# Nanobody variants against a DUF7768 domain-containing protein

The target is a DUF7768 domain-containing protein from an unclassified member of the Caudoviricetes, the tailed phages. The sequence shown may be a single domain of it.

Target sequence: MKLVIIESPFAASETHTVEQHIEYARQCMRDSLMRGESPYASHLLYTQEGILDDLSPSERKMGIEAGFKWRDVSELTVFYVDHGYSSGMQLGLQDCINKRKPYEIRKILGE

Starting nanobody: EVQLVESGGGLVKPGGSLRLSCAASGRTLSEDITAWFRQAPGKEREFVSAISYLERIKYADSVKGRFTISRDNAKNSLYLQMNSLRAEDTAVYYCAAVDLISRNTPKADADYWGQGTLVTVSS

Predicted complex (target, then binder):
Amino acid sequence: MKLVIIESPFAASETHTVEQHIEYARQCMRDSLMRGESPYASHLLYTQEGILDDLSPSERKMGIEAGFKWRDVSELTVFYVDHGYSSGMQLGLQDCINKRKPYEIRKILGE
Amino acid sequence: EVQLVESGGGLVKPGGSLRLSCAASGRTLSEDITAWFRQAPGKEREFVSAISYLERIKYADSVKGRFTISRDNAKNSLYLQMNSLRAEDTAVYYCAAVDLISRNTPKADADYWGQGTLVTVSS
């Protein structure tokens, strides 16, 4: 069972709300579990109320760095791209490159 | 190039209402912390309200219950509905954004500022 980092959008975009991105992220977690993977999605965890002050730029940076630390022990990062790439996903891709960690690109909606 | 352009300021009587708008280009506000600040003549710029990239909201105590911040992600615009206006609300109001992606050092200050819109509350 591989330890997998899940990358998907969270912040709202022109076309999708935060709630729509949360629901998509849940579907991505399910897809990874059904493949026999052990998925971790920091953006579903650290964004829950009471964990970090999301009006604090320093705490936002802390959450990003803490999430990236999990990649150090991961075997794979998976980018779920049915709704495109967010700025946060681009940071995650750069972290994979910097740490020389393998990644995959997946779509789960339609077709 | 990033631009924040405020509008909707003007002269209003005490107890009146105004709605400020901030249109953004060159960045996606929904991924930022976005905020309103104001500066009265001869005073330092002060925090009014903010909305996070998770859409959580904070208000300064002096405006809580009277002002409402909102953001329209489809229009890439930030708004401030100001009700029950008072003379002490007279100020230049600034739209601001914090760039969470390219920040090297955490700060309370914003990375991008509009030029401001004047609100005058007077009899």
């Amino acid at each position: 069972m591989k330890l997998v980092i899940i990358e998907s959008p969270f912040a709202a975009s022109e076309t999708h709300t935060v709630e729509q991105h949360i629901e998509y992220a849940r579907q991505c977690m399910r897809d990874s579990l059904m493949r026999g993977e052990s998925p971790y999605a920091s953006h579903l965890l650290y964004t829950q109320e009471g964990i970090l002050d999301d009006l604090s730029p320093s705490e936002r940076k802390m959450g990003i760095e803490a999430g990236f630390k999990w990649r150090d022990v991961s075997e794979l990062t998976v980018f779920y791209v049915d709704h495109g790439y967010s700025s946060g996903m681009q940071l995650g891709l750069q972290d994979c490159i910097n740490k020389r960690k393998p990644y995959e690109i997946r779509k789960i909606l339609g077709e | 190039e990033v631009q924040l352009v405020e509008s909707g300021g003007g002269l209003v009587k005490p107890g009146g209402s105004l709605r400020l708008s901030c249109a953004a280009s060159g960045r996606t506000l929904s991924e930022d912390i976005t905020a309103w600040f104001r500066q009265a003549p001869g005073k330092e710029r002060e925090f009014v309200s903010a909305i996070s990239y998770l859409e959580r909201i904070k208000y300064a105590d002096s405006v809580k219950g009277r002002f409402t911040i909102s953001r329209d992600n489809a229009k890439n615009s930030l708004y401030l509905q100001m009700n029950s206006l008072r003379a002490e609300d007279t100020a230049v109001y600034y739209c601001a954004a914090v760039d969470l992606i390219s920040r090297n050092t955490p700060k309370a200050d914003a990375d991008y500022w509009g030029q401001g819109t004047l609100v005058t509350v007077s009899s």

The site spans target loops around F10–A12 and T47–L55, and helical stretches around P57–I64 and S87–L91. Every statement about binding here rests on computed structures and interface assessments, not on experiments. Numbering is sequential along each chain and follows no antibody scheme. Each design is made from, and compared with, the best so far, called the parent.

## 1. I51L and I101V

Together, I51L in CDR2 and I101V in CDR3 leave predicted binding about the same. Either residue at binder position 51 only grazes target L55. The shorter V101 gives up packing against target S87 but still meets L91, suggesting that the lost contact matters little. The starting design remains the parent.

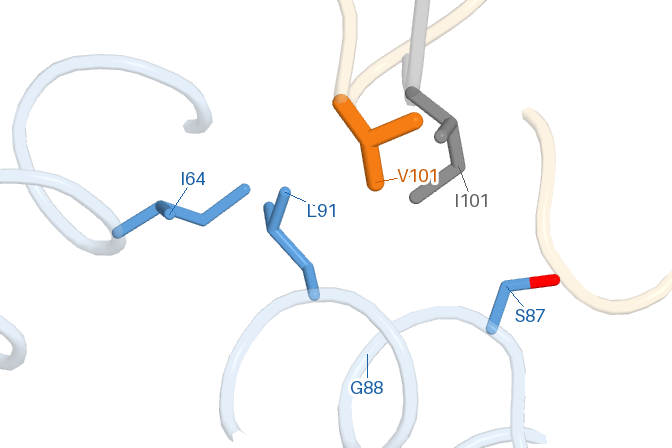
I101V beside target I64, S87, G88 and L91, with the old side chain gray, the new one orange and target residues blue. Dashes in these pictures mark polar contacts in a single prediction; the text goes by what most predictions agree on, which may be fewer bonds.

## 2. K58R and L100V

With K58R in CDR2 and L100V in CDR3, predicted affinity is higher. The lysine hardly reaches target L55, whereas arginine rests against it and forms a salt bridge with target D53. Its broad guanidinium group plausibly suits this pairing of acidic and aliphatic neighbors. Binder R56 also gains a salt bridge, to target E49. V100 retains leucine's contacts with target P57 and R60, so the contacts point to position 58, although the pair does not isolate it. Both mutations carry forward.

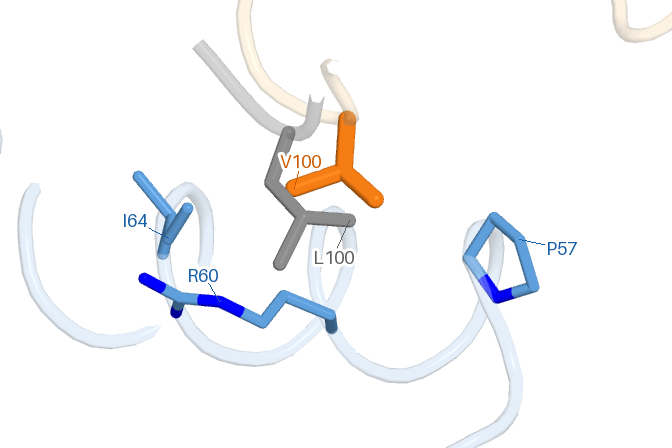
L100V with target P57, R60 and I64.

## 3. V100L and K107L

V100L and K107L, both in CDR3, are predicted to strengthen binding greatly. Valine lies against target P57 and R60, while the restored leucine reaches R60, I64, S87 and L91, a largely nonpolar surface suited to its branched side chain. L107 brushes target L55 and P57, where lysine has no lasting contact. Binder E31 adds a backbone hydrogen bond to target R60, and binder N104 settles against target S58.

L100 sits differently than in the starting design, so the gain may reflect a rearranged CDR3 as well as leucine's size. This design becomes the parent.

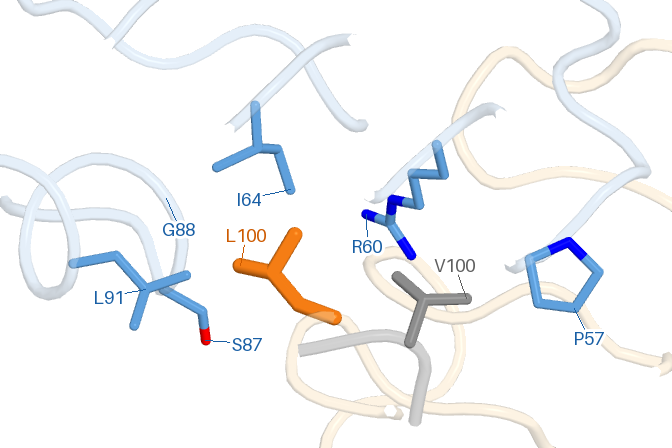
V100L among target P57, R60, I64, S87 and L91.

## 4. R58S and S102T

Predicted binding is much weaker with R58S in CDR2 and S102T in CDR3. The variant cannot be placed reliably on the target, so its contacts are unknown. Serine lacks the charge and reach that arginine uses at target D53 and L55, a plausible cause given that binder S102 only skims target K61. The parent stays.

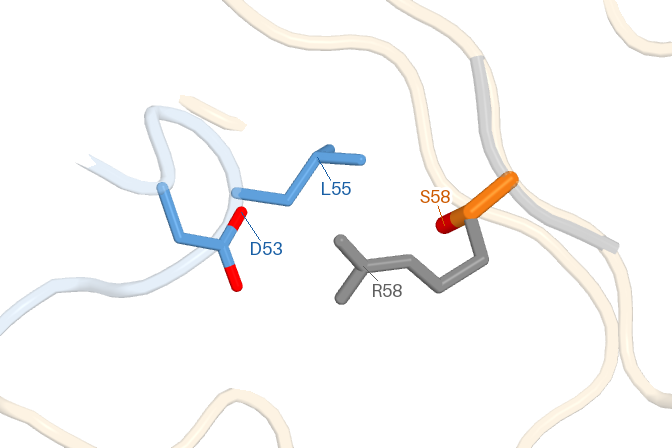
R58S near target D53 and L55, with the variant overlaid on the parent's pose.

## 5. S52K and R58M

The CDR2 pair S52K and R58M is computed to be strongly unfavorable. In the parent, the small S52 hydrogen-bonds to target D54 and fits against D54 and L55. Lysine may crowd that space despite its complementary charge, and methionine cannot form the salt bridge to target D53. With no dependable model of the complex, both explanations are inferences. Neither mutation is kept.

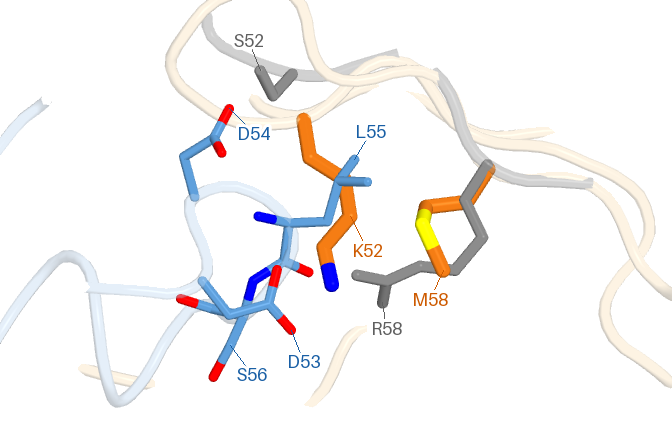
S52K and R58M near target D53, D54, L55 and S56, overlaid on the parent's pose.

## 6. S30T and L54V

Combining S30T in CDR1 with L54V in CDR2 lowers predicted affinity. T30 keeps the hydrogen bond to the backbone of target A12, and V54 still lies against target F10, T47 and D54. Binder R56 even adds packing with target E49. The contacts do not explain the decline, and the parent is retained.

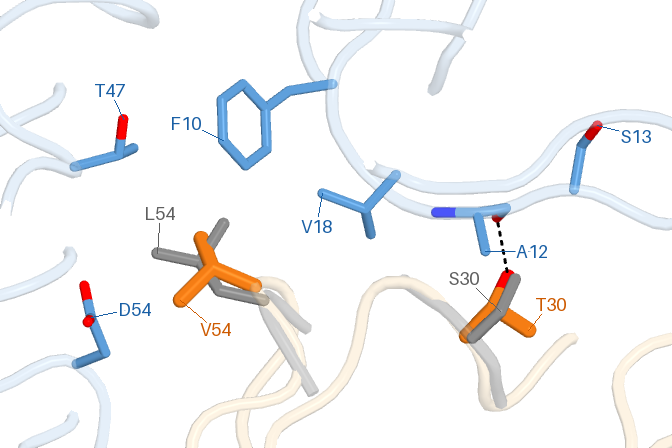
L54V and S30T with target F10, A12, T47 and D54.

## 7. L100Y and N104D

The CDR3 mutations L100Y and N104D are predicted to impair binding. Tyrosine holds on to target R60, I64 and S87 but loses L91, perhaps because a flat ring follows this surface less well than leucine. N104's packing against target S58 gives way to glancing contacts between aspartate and target S58 and K61. Either loss could contribute, and both mutations are dropped.

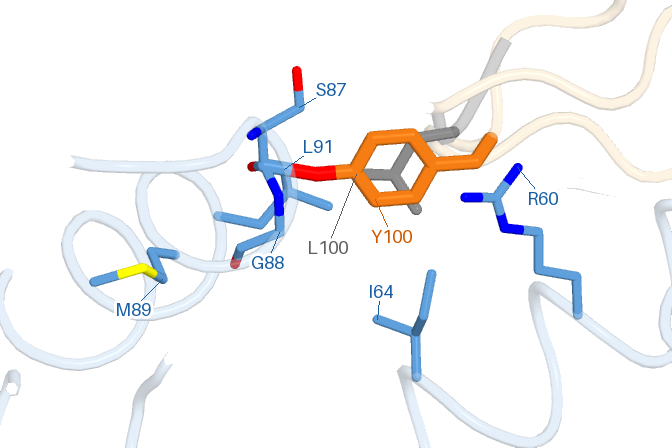
L100Y with target R60, I64, S87 and L91.

## 8. E31Q and Y53A

E31Q in CDR1 and Y53A in CDR2 give weaker predicted binding. Glutamine preserves glutamate's hydrogen bonds with target R60 and S87. Alanine, however, loses the ring that lies against target D54 and R60, and only brushes A11, A12 and V18. That missing bulk is the likelier cause, even though binder I33 now meets target R60. The parent is unchanged.

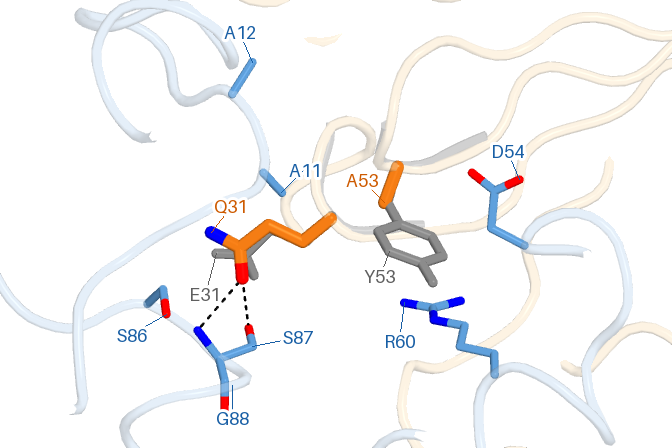
E31Q and Y53A with target A11, A12, D54, R60 and S87.

## 9. R103W and T105M

Predicted affinity is lower after R103W and T105M in CDR3. Tryptophan leans on target K61, where arginine has no persistent partner, while position 105 remains in marginal contact. Binder N104 loses its packing with target S58, so the bulkier residues may unsettle the loop. Neither carries forward.

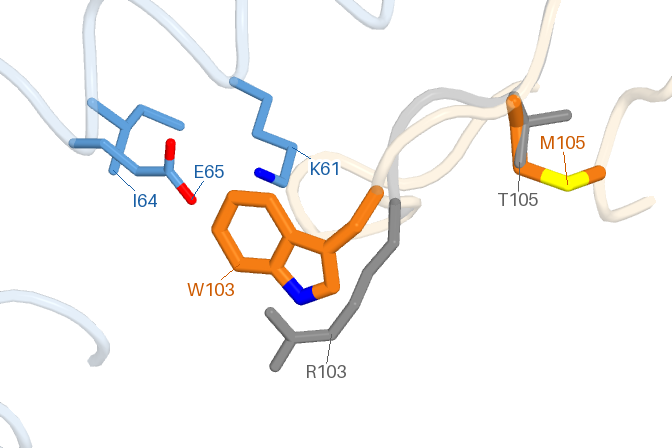
R103W and T105M with target K61, I64 and E65.

## 10. Y53W and P106T

Y53W in CDR2 with P106T in CDR3 is predicted to improve binding. Tyrosine lies against target D54 and R60, and tryptophan against T47 and R60, where the larger indole may fill the space better. Binder position 106 only grazes target P57 either way, but removing proline could let CDR3 adjust. Binder T105 replaces N104 against target S58, and binder L100 loses contact with target R60. The two effects cannot be separated, and both mutations enter the new parent.

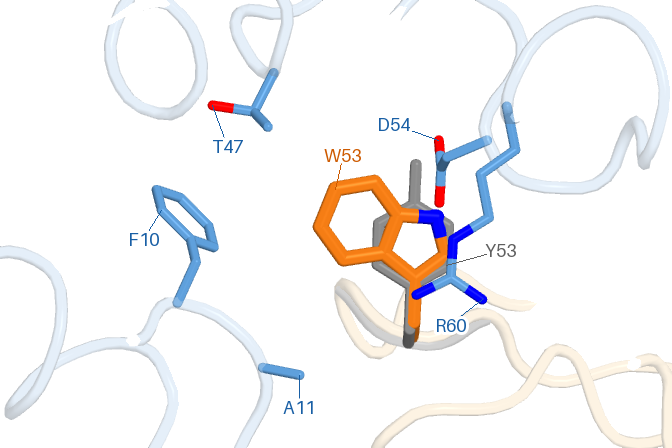
Y53W among target F10, A11, T47, D54 and R60.

## 11. E31D and L107W

With E31D in CDR1 and L107W in CDR3, predicted binding is far weaker. Aspartate retains hydrogen bonds to target R60 and S87, but loses both the bond to the S87 backbone and the packing there. Binder L100 also leaves target I64. Tryptophan rests on target P57 just as leucine does, so the shorter reach at position 31 is the more evident explanation. The parent stands.

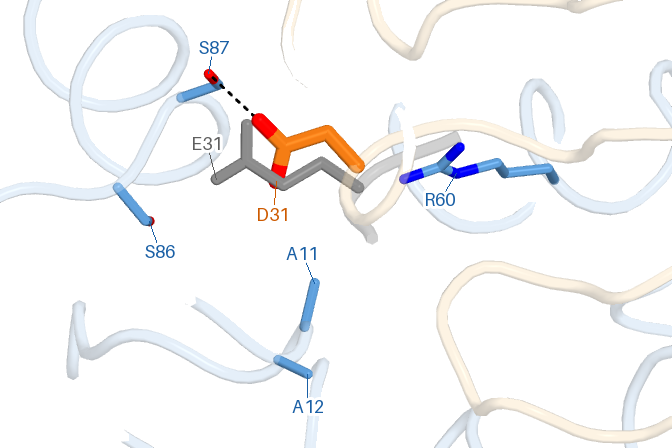
E31D with target A11, A12, R60, S86 and S87.

## 12. W53Q and L100E

W53Q in CDR2 plus L100E in CDR3 is computed to be unfavorable. Glutamine keeps target R60 but loses T47. Glutamate gains a hydrogen bond to target S87, yet loses I64 and brings a charge beside the nonpolar L91. The added bond apparently does not repay the reduced hydrophobic contact, and the design is set aside.

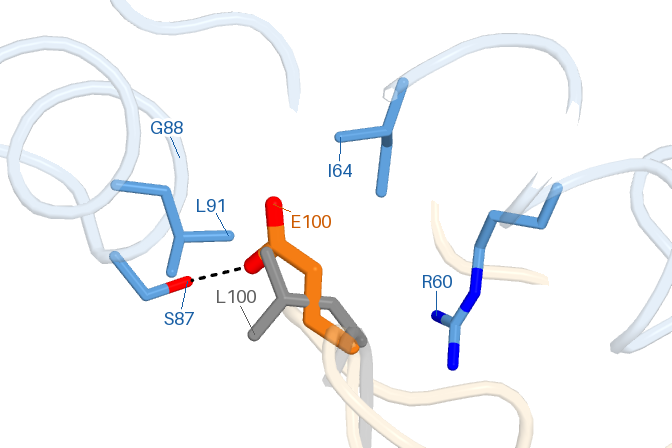
L100E with target R60, I64, S87 and L91.

## 13. W53H and R58K

The CDR2 mutations W53H and R58K are predicted to weaken binding. Histidine contacts and hydrogen-bonds to target R60 but no longer covers T47. Lysine loses the salt bridge to target D53 and scarcely meets L55, suggesting that positive charge alone does not replace arginine's shape. The parent keeps W53 and R58.

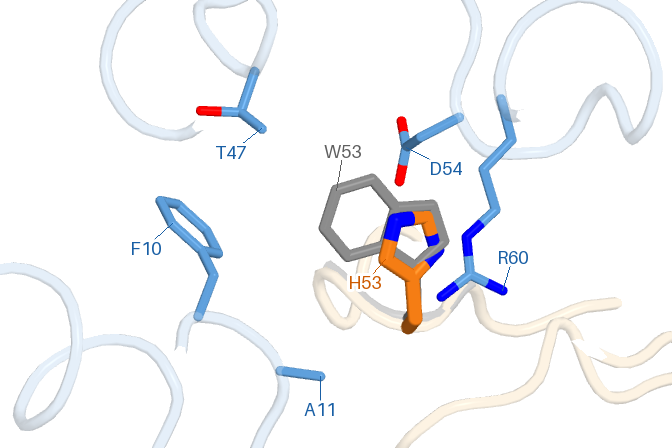
W53H with target F10, T47, D54 and R60.

## 14. I57E and R58M

Introducing I57E and R58M into CDR2 lowers predicted affinity. Binder position 57 stays at the edge of target L55. Methionine preserves packing with L55 but not the salt bridge to target D53, and binder R56 loses a hydrogen bond to the backbone of target T47. Removing a positive charge while adding a negative one probably suits this acidic loop poorly, despite extra packing by binder W53 and L100. Both mutations are discarded.

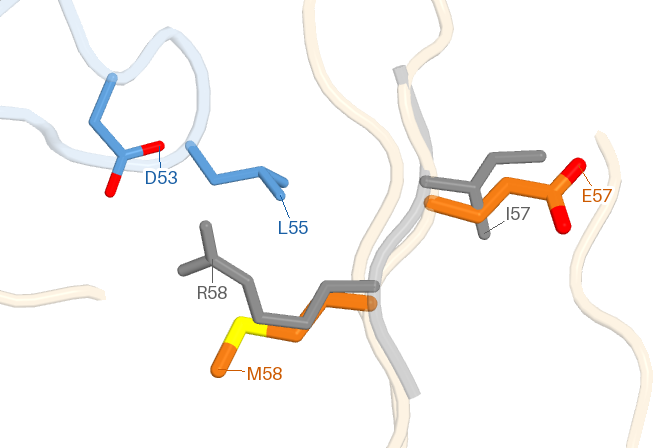
R58M and I57E beside target D53 and L55.

## 15. E31N and L100W

E31N in CDR1 and L100W in CDR3 are predicted to impair binding severely. Asparagine keeps only the backbone hydrogen bond to target R60, losing glutamate's hold on S87. Tryptophan adds target R60 and G88 to leucine's contacts, while binder I101 loses target L91. The larger ring may displace its neighbors, or simply fail to offset the missing hydrogen bonds. The parent remains.

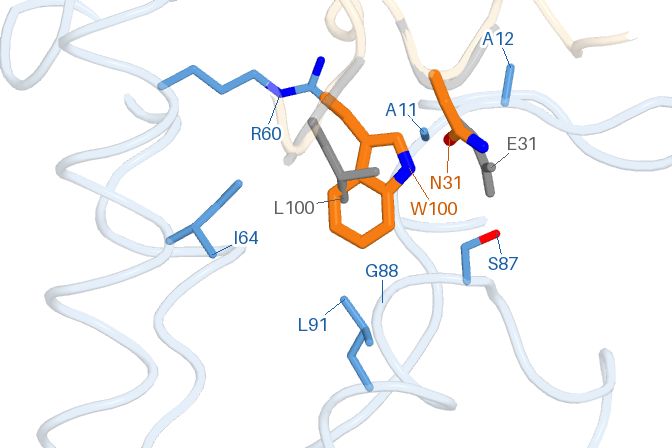
L100W and E31N with target R60, I64, S87, G88 and L91.

## 16. W53D and R58M

Predicted affinity is much lower with W53D and R58M in CDR2. The nanobody shifts on the target. Its position 53 leaves target T47 and R60 to hydrogen-bond with S87, and its position 58 leaves target D53 and L55 for L91, Q94 and D95. A more negative CDR2, lacking both the indole and the arginine, seems unable to hold its place on the acidic loop. Neither mutation is kept.

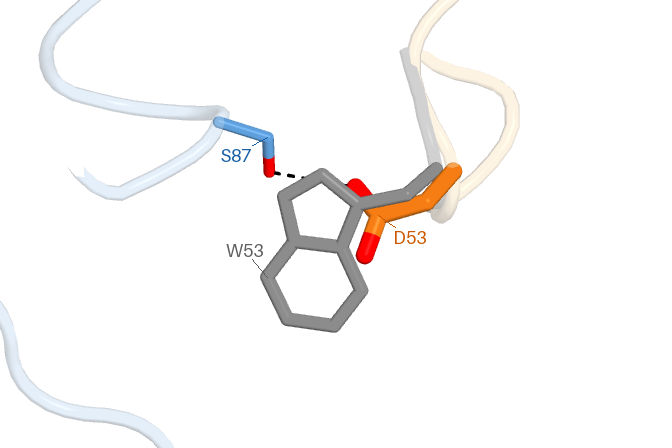
W53D near target S87, with the parent overlaid on the variant's pose.

## 17. W53H and T106D

W53H in CDR2 with T106D in CDR3 yields weaker predicted binding. Histidine again exchanges packing against target T47 for a hydrogen bond to R60, while aspartate, like threonine, only skims target P57. The repeat suggests that the larger ring is preferable, although W53H is never tested alone. The parent is retained.

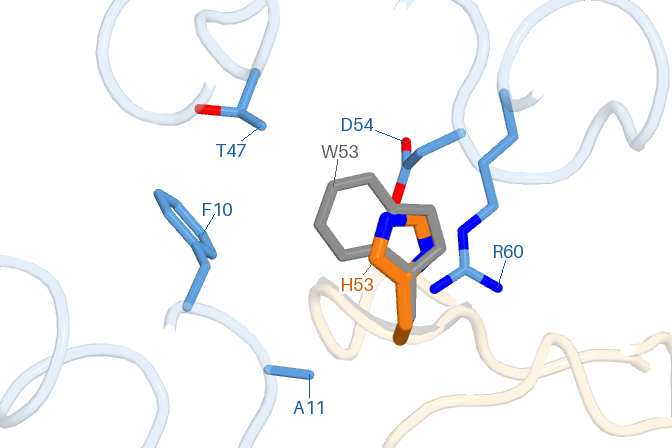
W53H among target F10, A11, T47, D54 and R60.

## What the predictions favor

Design 10 is the best overall, with a confidently modelled interface and much stronger predicted binding than the start. It carries Y53W, K58R, P106T and K107L, with leucine restored at position 100.

Final sequence: EVQLVESGGGLVKPGGSLRLSCAASGRTLSEDITAWFRQAPGKEREFVSAISWLERIRYADSVKGRFTISRDNAKNSLYLQMNSLRAEDTAVYYCAAVDLISRNTTLADADYWGQGTLVTVSS

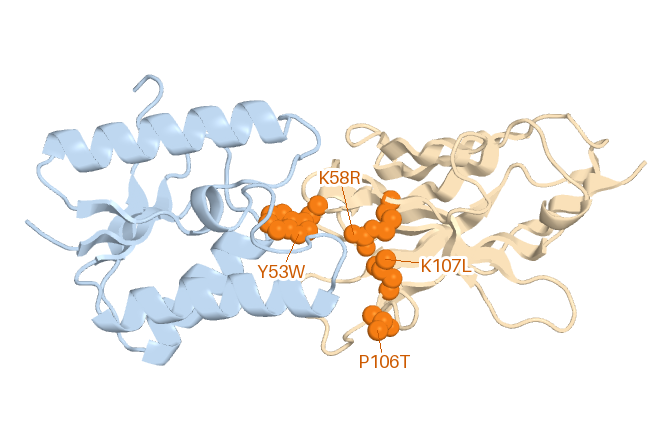
The final complex, with the target pale blue, the binder pale orange and side chains that differ from the start as orange spheres.

Mutations come in pairs, so preferences at single positions are inferred. In CDR2, the predictions favor arginines facing the acidic loop: binder R58 at target D53, and binder R56 at target E49 and D54. They also favor a small hydrogen-bonding residue at 52, a large aromatic at 53 against target T47 and R60, and leucine at 54.

In CDR1, position 31 appears to need a polar side chain long enough to engage target S87 fully, as glutamate does. In CDR3, the favored contacts are aliphatic: binder L100 against target I64 and L91, isoleucine or valine at 101, and binder V98 and L107 against target P57.

The predictions argue against replacing binder R58, adding negative charge to CDR2, putting a long side chain at 52, shortening 31 or 53, and placing an aromatic or acidic residue at 100.